# Minibinder design against a SLAP domain-containing protein

The target was a SLAP domain-containing protein from Bacillales.

Target sequence: MQHLQFETAWDKTLSAKDRHFIQEIFLETRISASKENILFTPLWQAVNHQGALLVTVLIHNFSTRALSFNDQTLLYLENGETVAEYSFTLPQLNITGKTSMPWTFIFPATRLNQQPLFENGELVIPE

Starting binder: NNNLSASAQLILDIAELRFGGYSEKAVELLIKKAREYAKEEGKESPEVYKEAYEKVLEILEAEQ

Predicted structure:
Amino acid sequence: MQHLQFETAWDKTLSAKDRHFIQEIFLETRISASKENILFTPLWQAVNHQGALLVTVLIHNFSTRALSFNDQTLLYLENGETVAEYSFTLPQLNITGKTSMPWTFIFPATRLNQQPLFENGELVIPE
Amino acid sequence: NNNLSASAQLILDIAELRFGGYSEKAVELLIKKAREYAKEEGKESPEVYKEAYEKVLEILEAEQ
């Protein structure tokens, strides 16, 4: 059974409304439609004052093994085009097996190929 | 993105602090936003402020 977990800062910061929104998204996406072990479900996106792209997703770990990010390349796509690419090492993020957790990935401004439109955005692990 | 709730914005501010590293201005702004968030939620609990501050300190210590 897939579980929803919040990292401490998230758990202490989310309003009841935003927690409910994430819970509803979790219920809609907690069952993998494919045999993929990892899925990112979009939640929010923004660009900060320095031009960095902030991509917030619900990370699904559908495997039985813990998930961590060590020099892991991620792509942010819009309409099939790569908007940003960056490699992440996040030693503080460890997602246990069969667990989903929201998280924000930051792509430095220098890693943007084009300005985000925030239309049909998705986060993927390149093949 | 332009219409993010106060709690979603705080989540992003915390993520930015982790990414960009500690600065006193960033911490002061985060505390100000956390205070405004607690006020909007009808909460006067110092636990919301204290936990956000402690999380910021944890991030800074891990970044060293």

All structures and binding changes described here were computed predictions, not laboratory measurements.

1. The first design changed lysine 50 to glutamine in the binder's third helix, where the lysine had no lasting contact with the target. Predicted affinity increased greatly, and this design became the parent. Gln50 also stayed off the target, but elsewhere binder Ile14 now rested on target Ala9, binder Glu28 formed a salt bridge with target Lys12, and binder Glu24 approached the like-charged target Glu7. The benefit was probably indirect, perhaps a shift in how the helices sat.

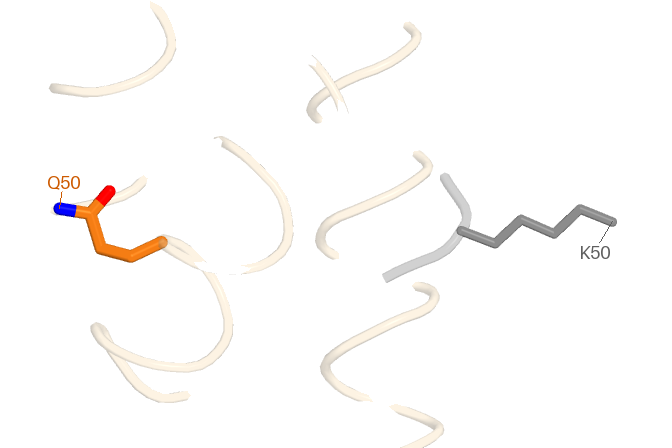
Lysine 50 to glutamine, with the old binder laid onto the new pose, the old side chain gray and the new one orange; target residues, blue in close-ups, are too distant to be drawn. The close-ups each come from a single predicted structure, whose polar contacts are dashed; the text follows the consensus of the predictions, so the two can differ.

2. Lysine 33 to valine, in the binder's second helix, was paired with lysine 43 to glutamate, in a loop. Neither lysine had steadily touched the target. The pair was predicted to diminish binding sharply, and the parent was kept. The binder could no longer be placed reliably on the target, a result the contacts did not explain.

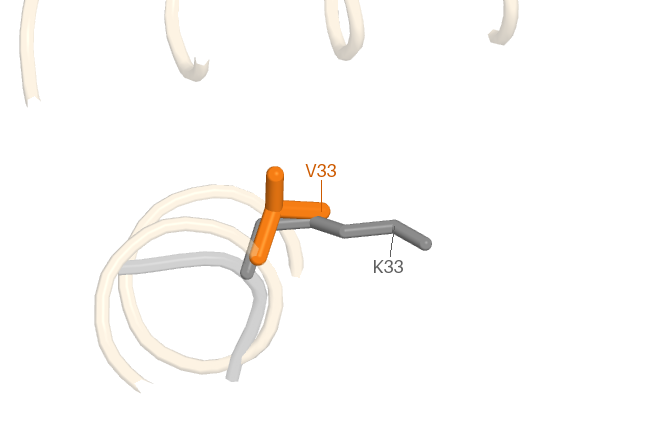
Lysine 33 to valine, laid onto the parent's pose, with no target residue near enough to draw.

3. Alanine 15 to leucine enlarged a residue of the binder's first helix that had packed against target Thr104. This design was predicted to bind much worse and was dropped. No dependable bound arrangement emerged. The helix probably lay too close to the target's strand here to accommodate leucine.

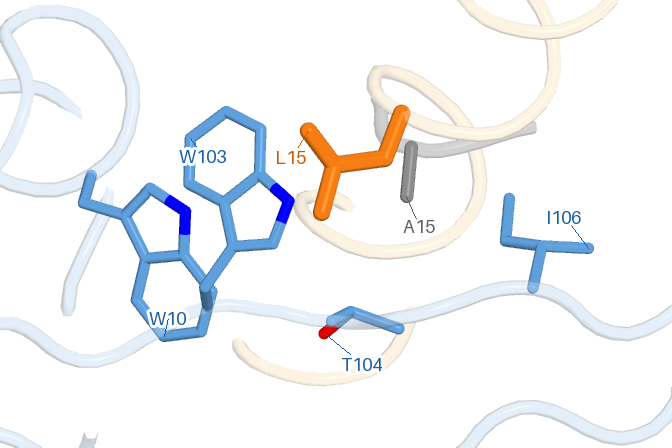
Alanine 15 to leucine, with target Trp10, Trp103, Thr104 and Ile106.

4. The binder's first helix received leucine 12 to isoleucine and arginine 18 to valine. Leu12 had touched target Leu54 and Thr104, and Arg18 had formed a salt bridge with target Glu7. Predicted affinity decreased steeply, so the parent stood. Ile12 kept only target Leu54, and Val18 found no steady partner. Binder Phe19 lost target Pro108 and binder Glu28 lost its bridge to target Lys12, although binder Asn2 gained contact with target Ala46 and Val47. The broken charge pairs may have contributed, as may two beta-branched side chains, which tend to suit helices less well.

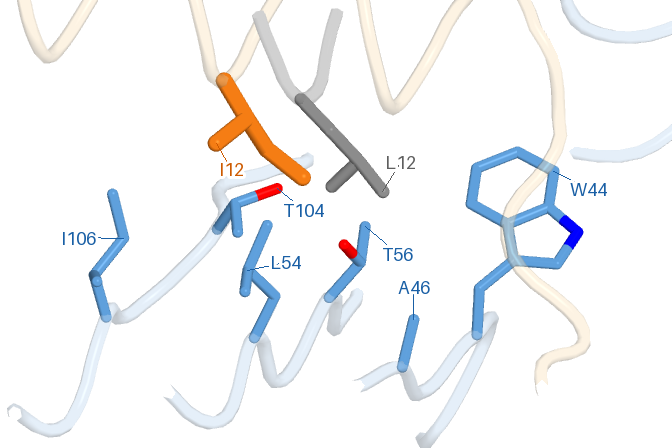
Leucine 12 to isoleucine, with target Trp44, Ala46, Leu54, Thr56, Thr104 and Ile106.

5. Serine 7 to alanine removed a hydroxyl near the start of the binder's first helix. Ser7 had nestled against target Leu14 and Ser15, hydrogen bonding to the backbone and side chain of Ser15 and to target Asp18. The substitution was predicted to diminish binding greatly and was not kept. The binder's position became uncertain. Since alanine is similar in size and favors helices, the missing hydrogen bonds were the likely cause.

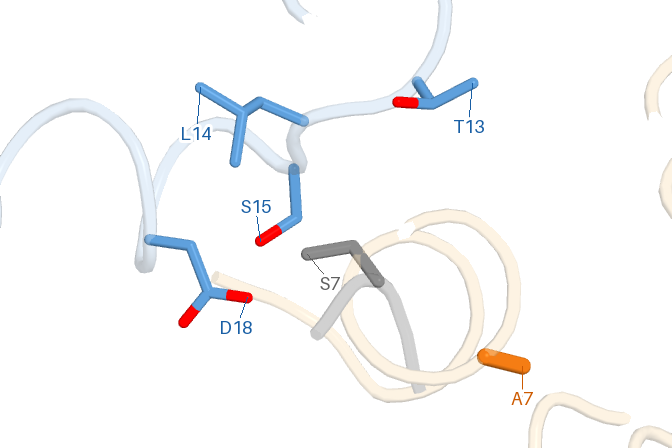
Serine 7 to alanine, laid onto the parent's pose, with target Thr13, Leu14, Ser15 and Asp18.

6. This design combined asparagine 1 to arginine with serine 7 to proline. Asn1, at the binder's tip, had touched target Ala46, while Ser7 had bonded to target Ser15 and Asp18. It was predicted to bind far worse than the parent, which was retained. There was no trustworthy complex to inspect. Proline lacks serine's hydroxyl and backbone amide hydrogen, a plausible cause, though this design could not separate the two substitutions.

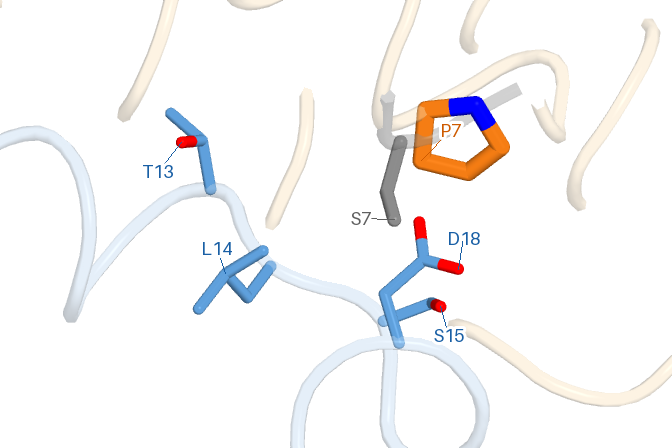
Serine 7 to proline, with target Thr13, Leu14, Ser15 and Asp18.

7. Serine 5 to histidine altered the loop leading into the binder's first helix, where the serine had hydrogen bonded to target Asp18. Predicted affinity decreased sharply, and the design was set aside. No clear binding mode remained. A short hydroxyl side chain suits a nearby carboxylate, and the bulkier ring probably could not reproduce that geometry.

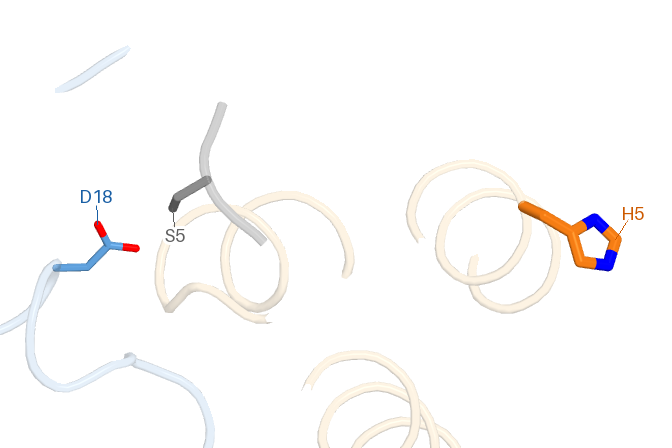
Serine 5 to histidine, laid onto the parent's pose, with target Asp18.

8. In the same binder loop, leucine 4 to tryptophan replaced a side chain that had leaned on target Trp44. The design was predicted to bind much worse, leaving the parent unchanged. Its placement on the target was unreliable. Both residues are hydrophobic, so the trouble was probably the size and rigidity of the indole ring.

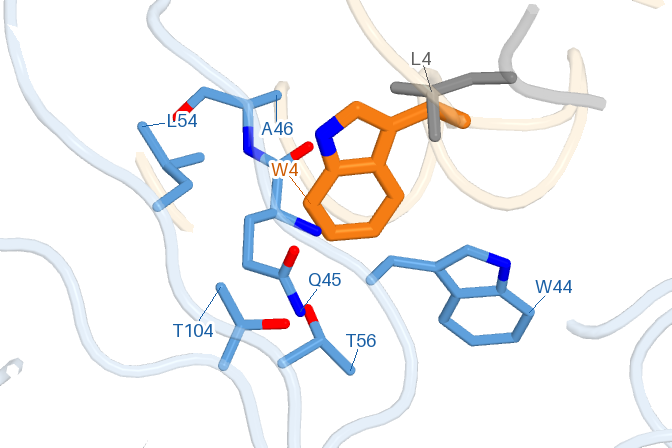
Leucine 4 to tryptophan, with target Trp44, Gln45, Ala46, Leu54, Thr56 and Thr104.

9. Asparagine 1 to threonine came with arginine 18 to isoleucine. Binder Asn1 had touched target Ala46, and binder Arg18 had paired with target Glu7. Predicted affinity decreased, and neither substitution was kept. Thr1 made no lasting contact and Ile18 only grazed target Gln92, while binder Asn2 picked up target Ala46 and the Val47 backbone. As in design 4, losing the salt bridge was a likely cost, though it was not isolated.

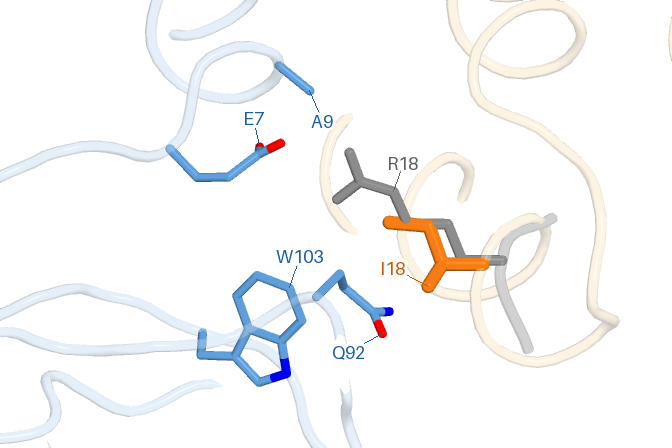
Arginine 18 to isoleucine, with target Glu7, Ala9, Gln92 and Trp103.

10. Serine 7 to proline was next made alone, replacing the binder's hydrogen-bond partner for target Ser15 and Asp18. It was predicted to diminish binding severely and was discarded. Again the binder had no well-defined position. Proline was therefore sufficient for a loss like that of design 6, and together with the alanine result it suggested a need for the serine hydroxyl.

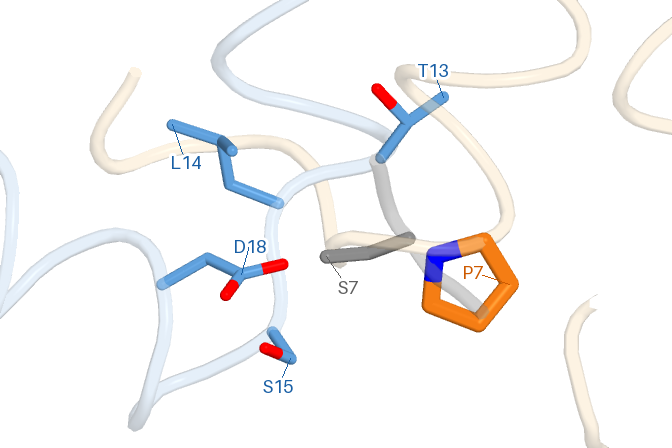
Serine 7 to proline, laid onto the parent's pose, with target Thr13, Leu14, Ser15 and Asp18.

11. Serine 5 to glutamine was combined with alanine 15 to phenylalanine. Binder Ser5 had bonded to target Asp18, and binder Ala15 had sat against target Thr104. Predicted affinity decreased greatly, and the parent stayed. No reliable complex was obtained. Either substitution could have been responsible, since larger residues at each position had already fared poorly alone.

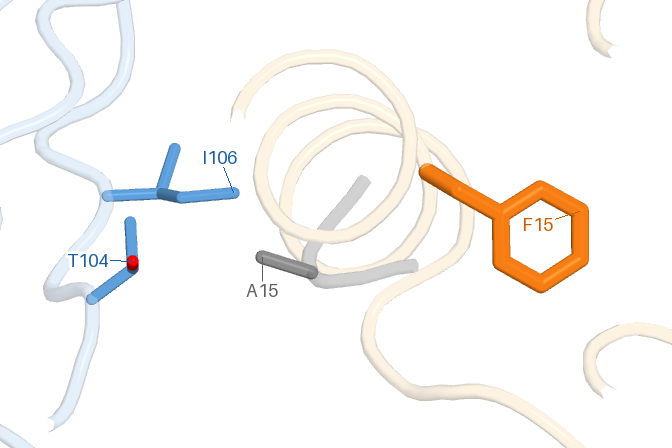
Alanine 15 to phenylalanine, laid onto the parent's pose, with target Thr104 and Ile106.

12. Alanine 15 to glutamate and phenylalanine 19 to methionine changed neighboring turns of the binder's first helix. Ala15 had contacted target Thr104, and Phe19 had covered target Ile106 and Pro108. The design was predicted to bind far worse and was dropped. Glu15 hydrogen bonded to target Trp10 and packed against Trp103 and Thr104, but lay near the target's negatively charged Glu7. Met19 held only target Ile106, and binder Ile31 lost target Thr13. Charge repulsion and reduced hydrophobic packing plausibly outweighed the added contacts.

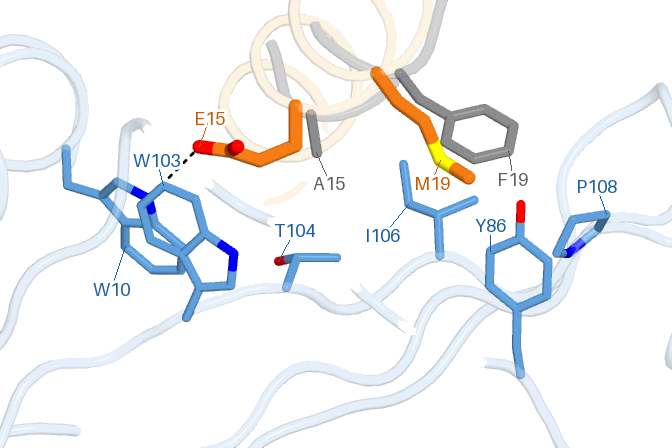
Alanine 15 to glutamate and phenylalanine 19 to methionine, with target Trp10, Tyr86, Trp103, Thr104, Ile106 and Pro108.

13. Leucine 12 to alanine, in the binder's first helix, was paired with lysine 25 to glutamate, in its second. Leu12 had touched target Leu54 and Thr104, whereas Lys25 had no steady target partner. The pair was predicted to boost binding, and this design, which also carried Gln50, became the parent. Ala12 just brushed target Leu54, and Glu25 stayed off the interface. Binder Asn2 bonded to the target's Val47 backbone, binder Leu4 reached target Ala46 and binder Ala15 reached target Ile106, while binder Glu16 lost target Leu54. The smaller side chain may have let the helix settle against the target's strands, but a contribution from Glu25 could not be excluded.

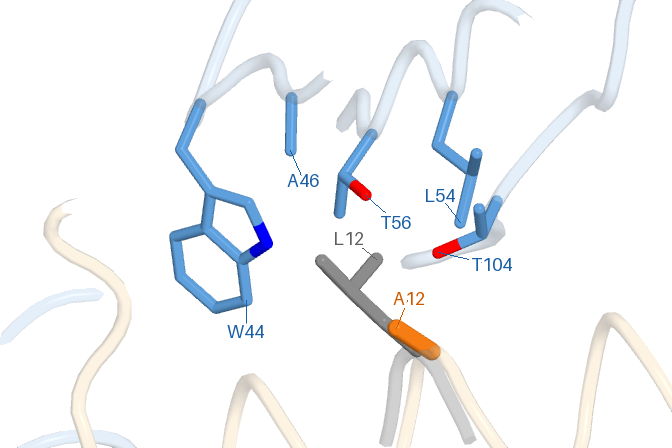
Leucine 12 to alanine, with target Trp44, Ala46, Leu54, Thr56 and Thr104.

14. The new parent received asparagine 2 to serine and arginine 18 to leucine. Binder Asn2 had touched target Ala46 and bonded to the Val47 backbone, and binder Arg18 had bridged to target Glu7. This design was predicted to bind worse and was not kept. Neither new residue held a steady contact, and binder Ala15 and Ile31 lost target Ile106 and Ala9, respectively. Every design lacking Arg18 had lost ground, which suggested that its charge mattered, though each carried a second substitution.

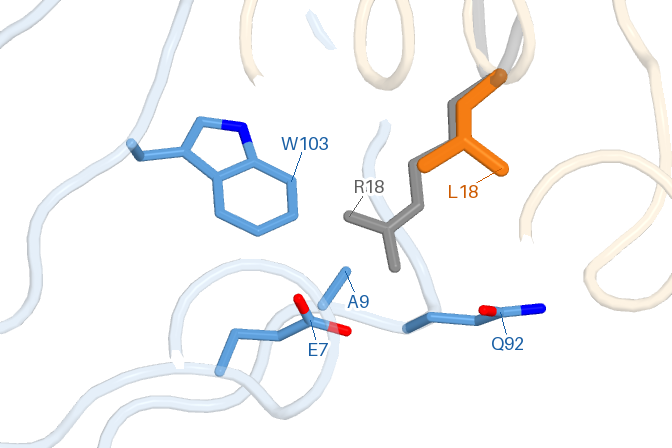
Arginine 18 to leucine, with target Glu7, Ala9, Gln92 and Trp103.

15. Isoleucine 14 to phenylalanine changed a residue of the binder's first helix that had rested on target Ala9. Predicted affinity decreased sharply, and the parent was retained. The binder lacked a convincing placement. The aromatic ring was probably too large for the space beside the target's helix.

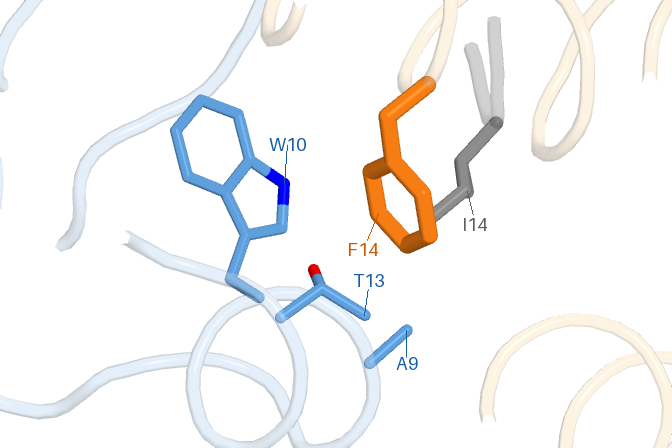
Isoleucine 14 to phenylalanine, with target Ala9, Trp10 and Thr13.

16. Isoleucine 11 to tyrosine accompanied phenylalanine 19 to glutamine, both in the binder's first helix. Ile11 had packed against target Trp10, and Phe19 against target Tyr86, Ile106 and Pro108. Together they were predicted to diminish binding greatly, so the parent stood. Tyr11 touched target Trp10, Thr13 and Leu14 and hydrogen bonded to the Leu14 backbone. Gln19 touched target Phe88 and Ile106 and bonded to the Ile106 backbone. However, binder Ser7 lost its packing with target Leu14 and Ser15, and binder Ile14 left target Ala9. Tyrosine may have displaced its neighbors, and glutamine may have been a poor match for a hydrophobic patch.

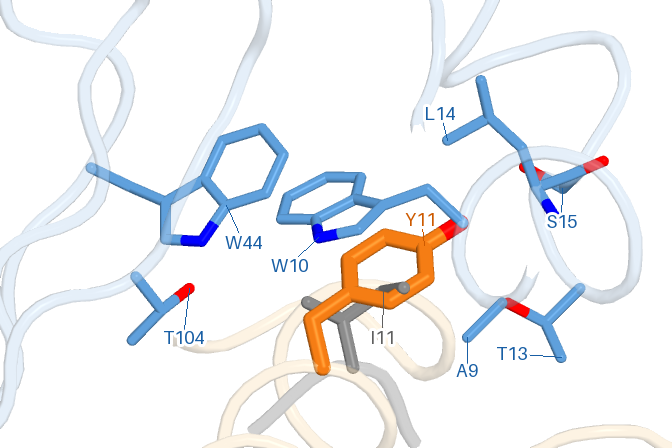
Isoleucine 11 to tyrosine, with target Ala9, Trp10, Thr13, Leu14, Ser15, Trp44 and Thr104.

17. Isoleucine 14 to methionine was made with glutamate 16 to arginine. Binder Ile14 had touched target Ala9, and binder Glu16 had lain against target Asn48 and hydrogen bonded to it. The design was predicted to bind much worse and was dropped. Its bound arrangement was too uncertain to interpret. Either the more flexible methionine or the longer, oppositely charged arginine could have disturbed the fit.

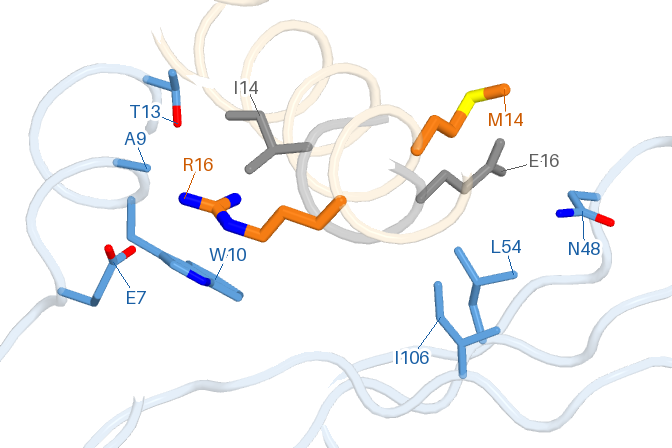
Glutamate 16 to arginine and isoleucine 14 to methionine, laid onto the parent's pose, with target Glu7, Ala9, Trp10, Thr13, Asn48, Leu54 and Ile106.

Design 13 was the best overall, carrying leucine 12 to alanine, lysine 25 to glutamate and lysine 50 to glutamine. It was predicted to bind far better than the starting binder, and its interface was modelled with confidence.

Final binder: NNNLSASAQLIADIAELRFGGYSEEAVELLIKKAREYAKEEGKESPEVYQEAYEKVLEILEAEQ

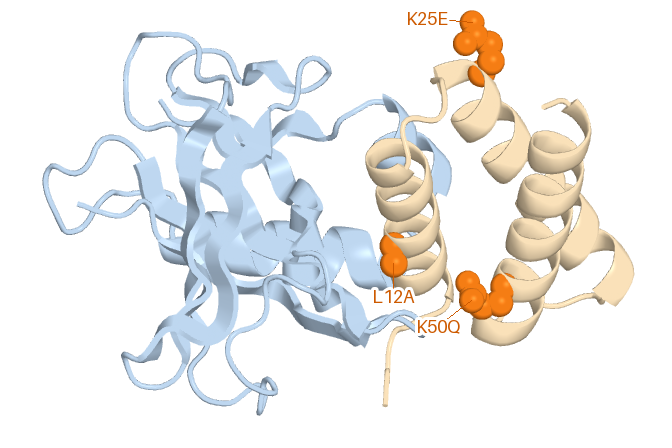
The whole final complex, with the target pale blue, the binder pale orange and the side chains that differ from the start as orange spheres.

The predictions favored an interface carried by the binder's first helix and the loop before it. At its polar end they favored serines at binder positions 5 and 7, both bonding to target Asp18, with Ser7 also holding target Ser15. Along the hydrophobic face they favored closely fitted side chains: binder Leu4 on target Trp44, Ile14 on target Ala9, and a small Ala15 on target Thr104 and Ile106.

Evidence from paired substitutions was less direct. It supported binder Ile11 on target Trp10, an aromatic Phe19 on target Tyr86, Ile106 and Pro108, a positive Arg18 opposite target Glu7, and a small residue at position 12. It was also consistent with keeping binder Asn2 and Glu16 as hydrogen-bond partners for target Val47 and Asn48. From the binder's second helix, Glu28, Ile31 and Arg35 engaged target Lys12, although none was varied.

The predictions argued against extra bulk at binder positions 4, 5, 14 and 15, against removing the Ser7 hydroxyl and, more tentatively, against a negative charge at position 15 near target Glu7. New hydrogen bonds did not by themselves ensure higher predicted affinity. Positions away from the interface also mattered: Gln50 was strongly favored, whereas Val33 with Glu43 was strongly disfavored.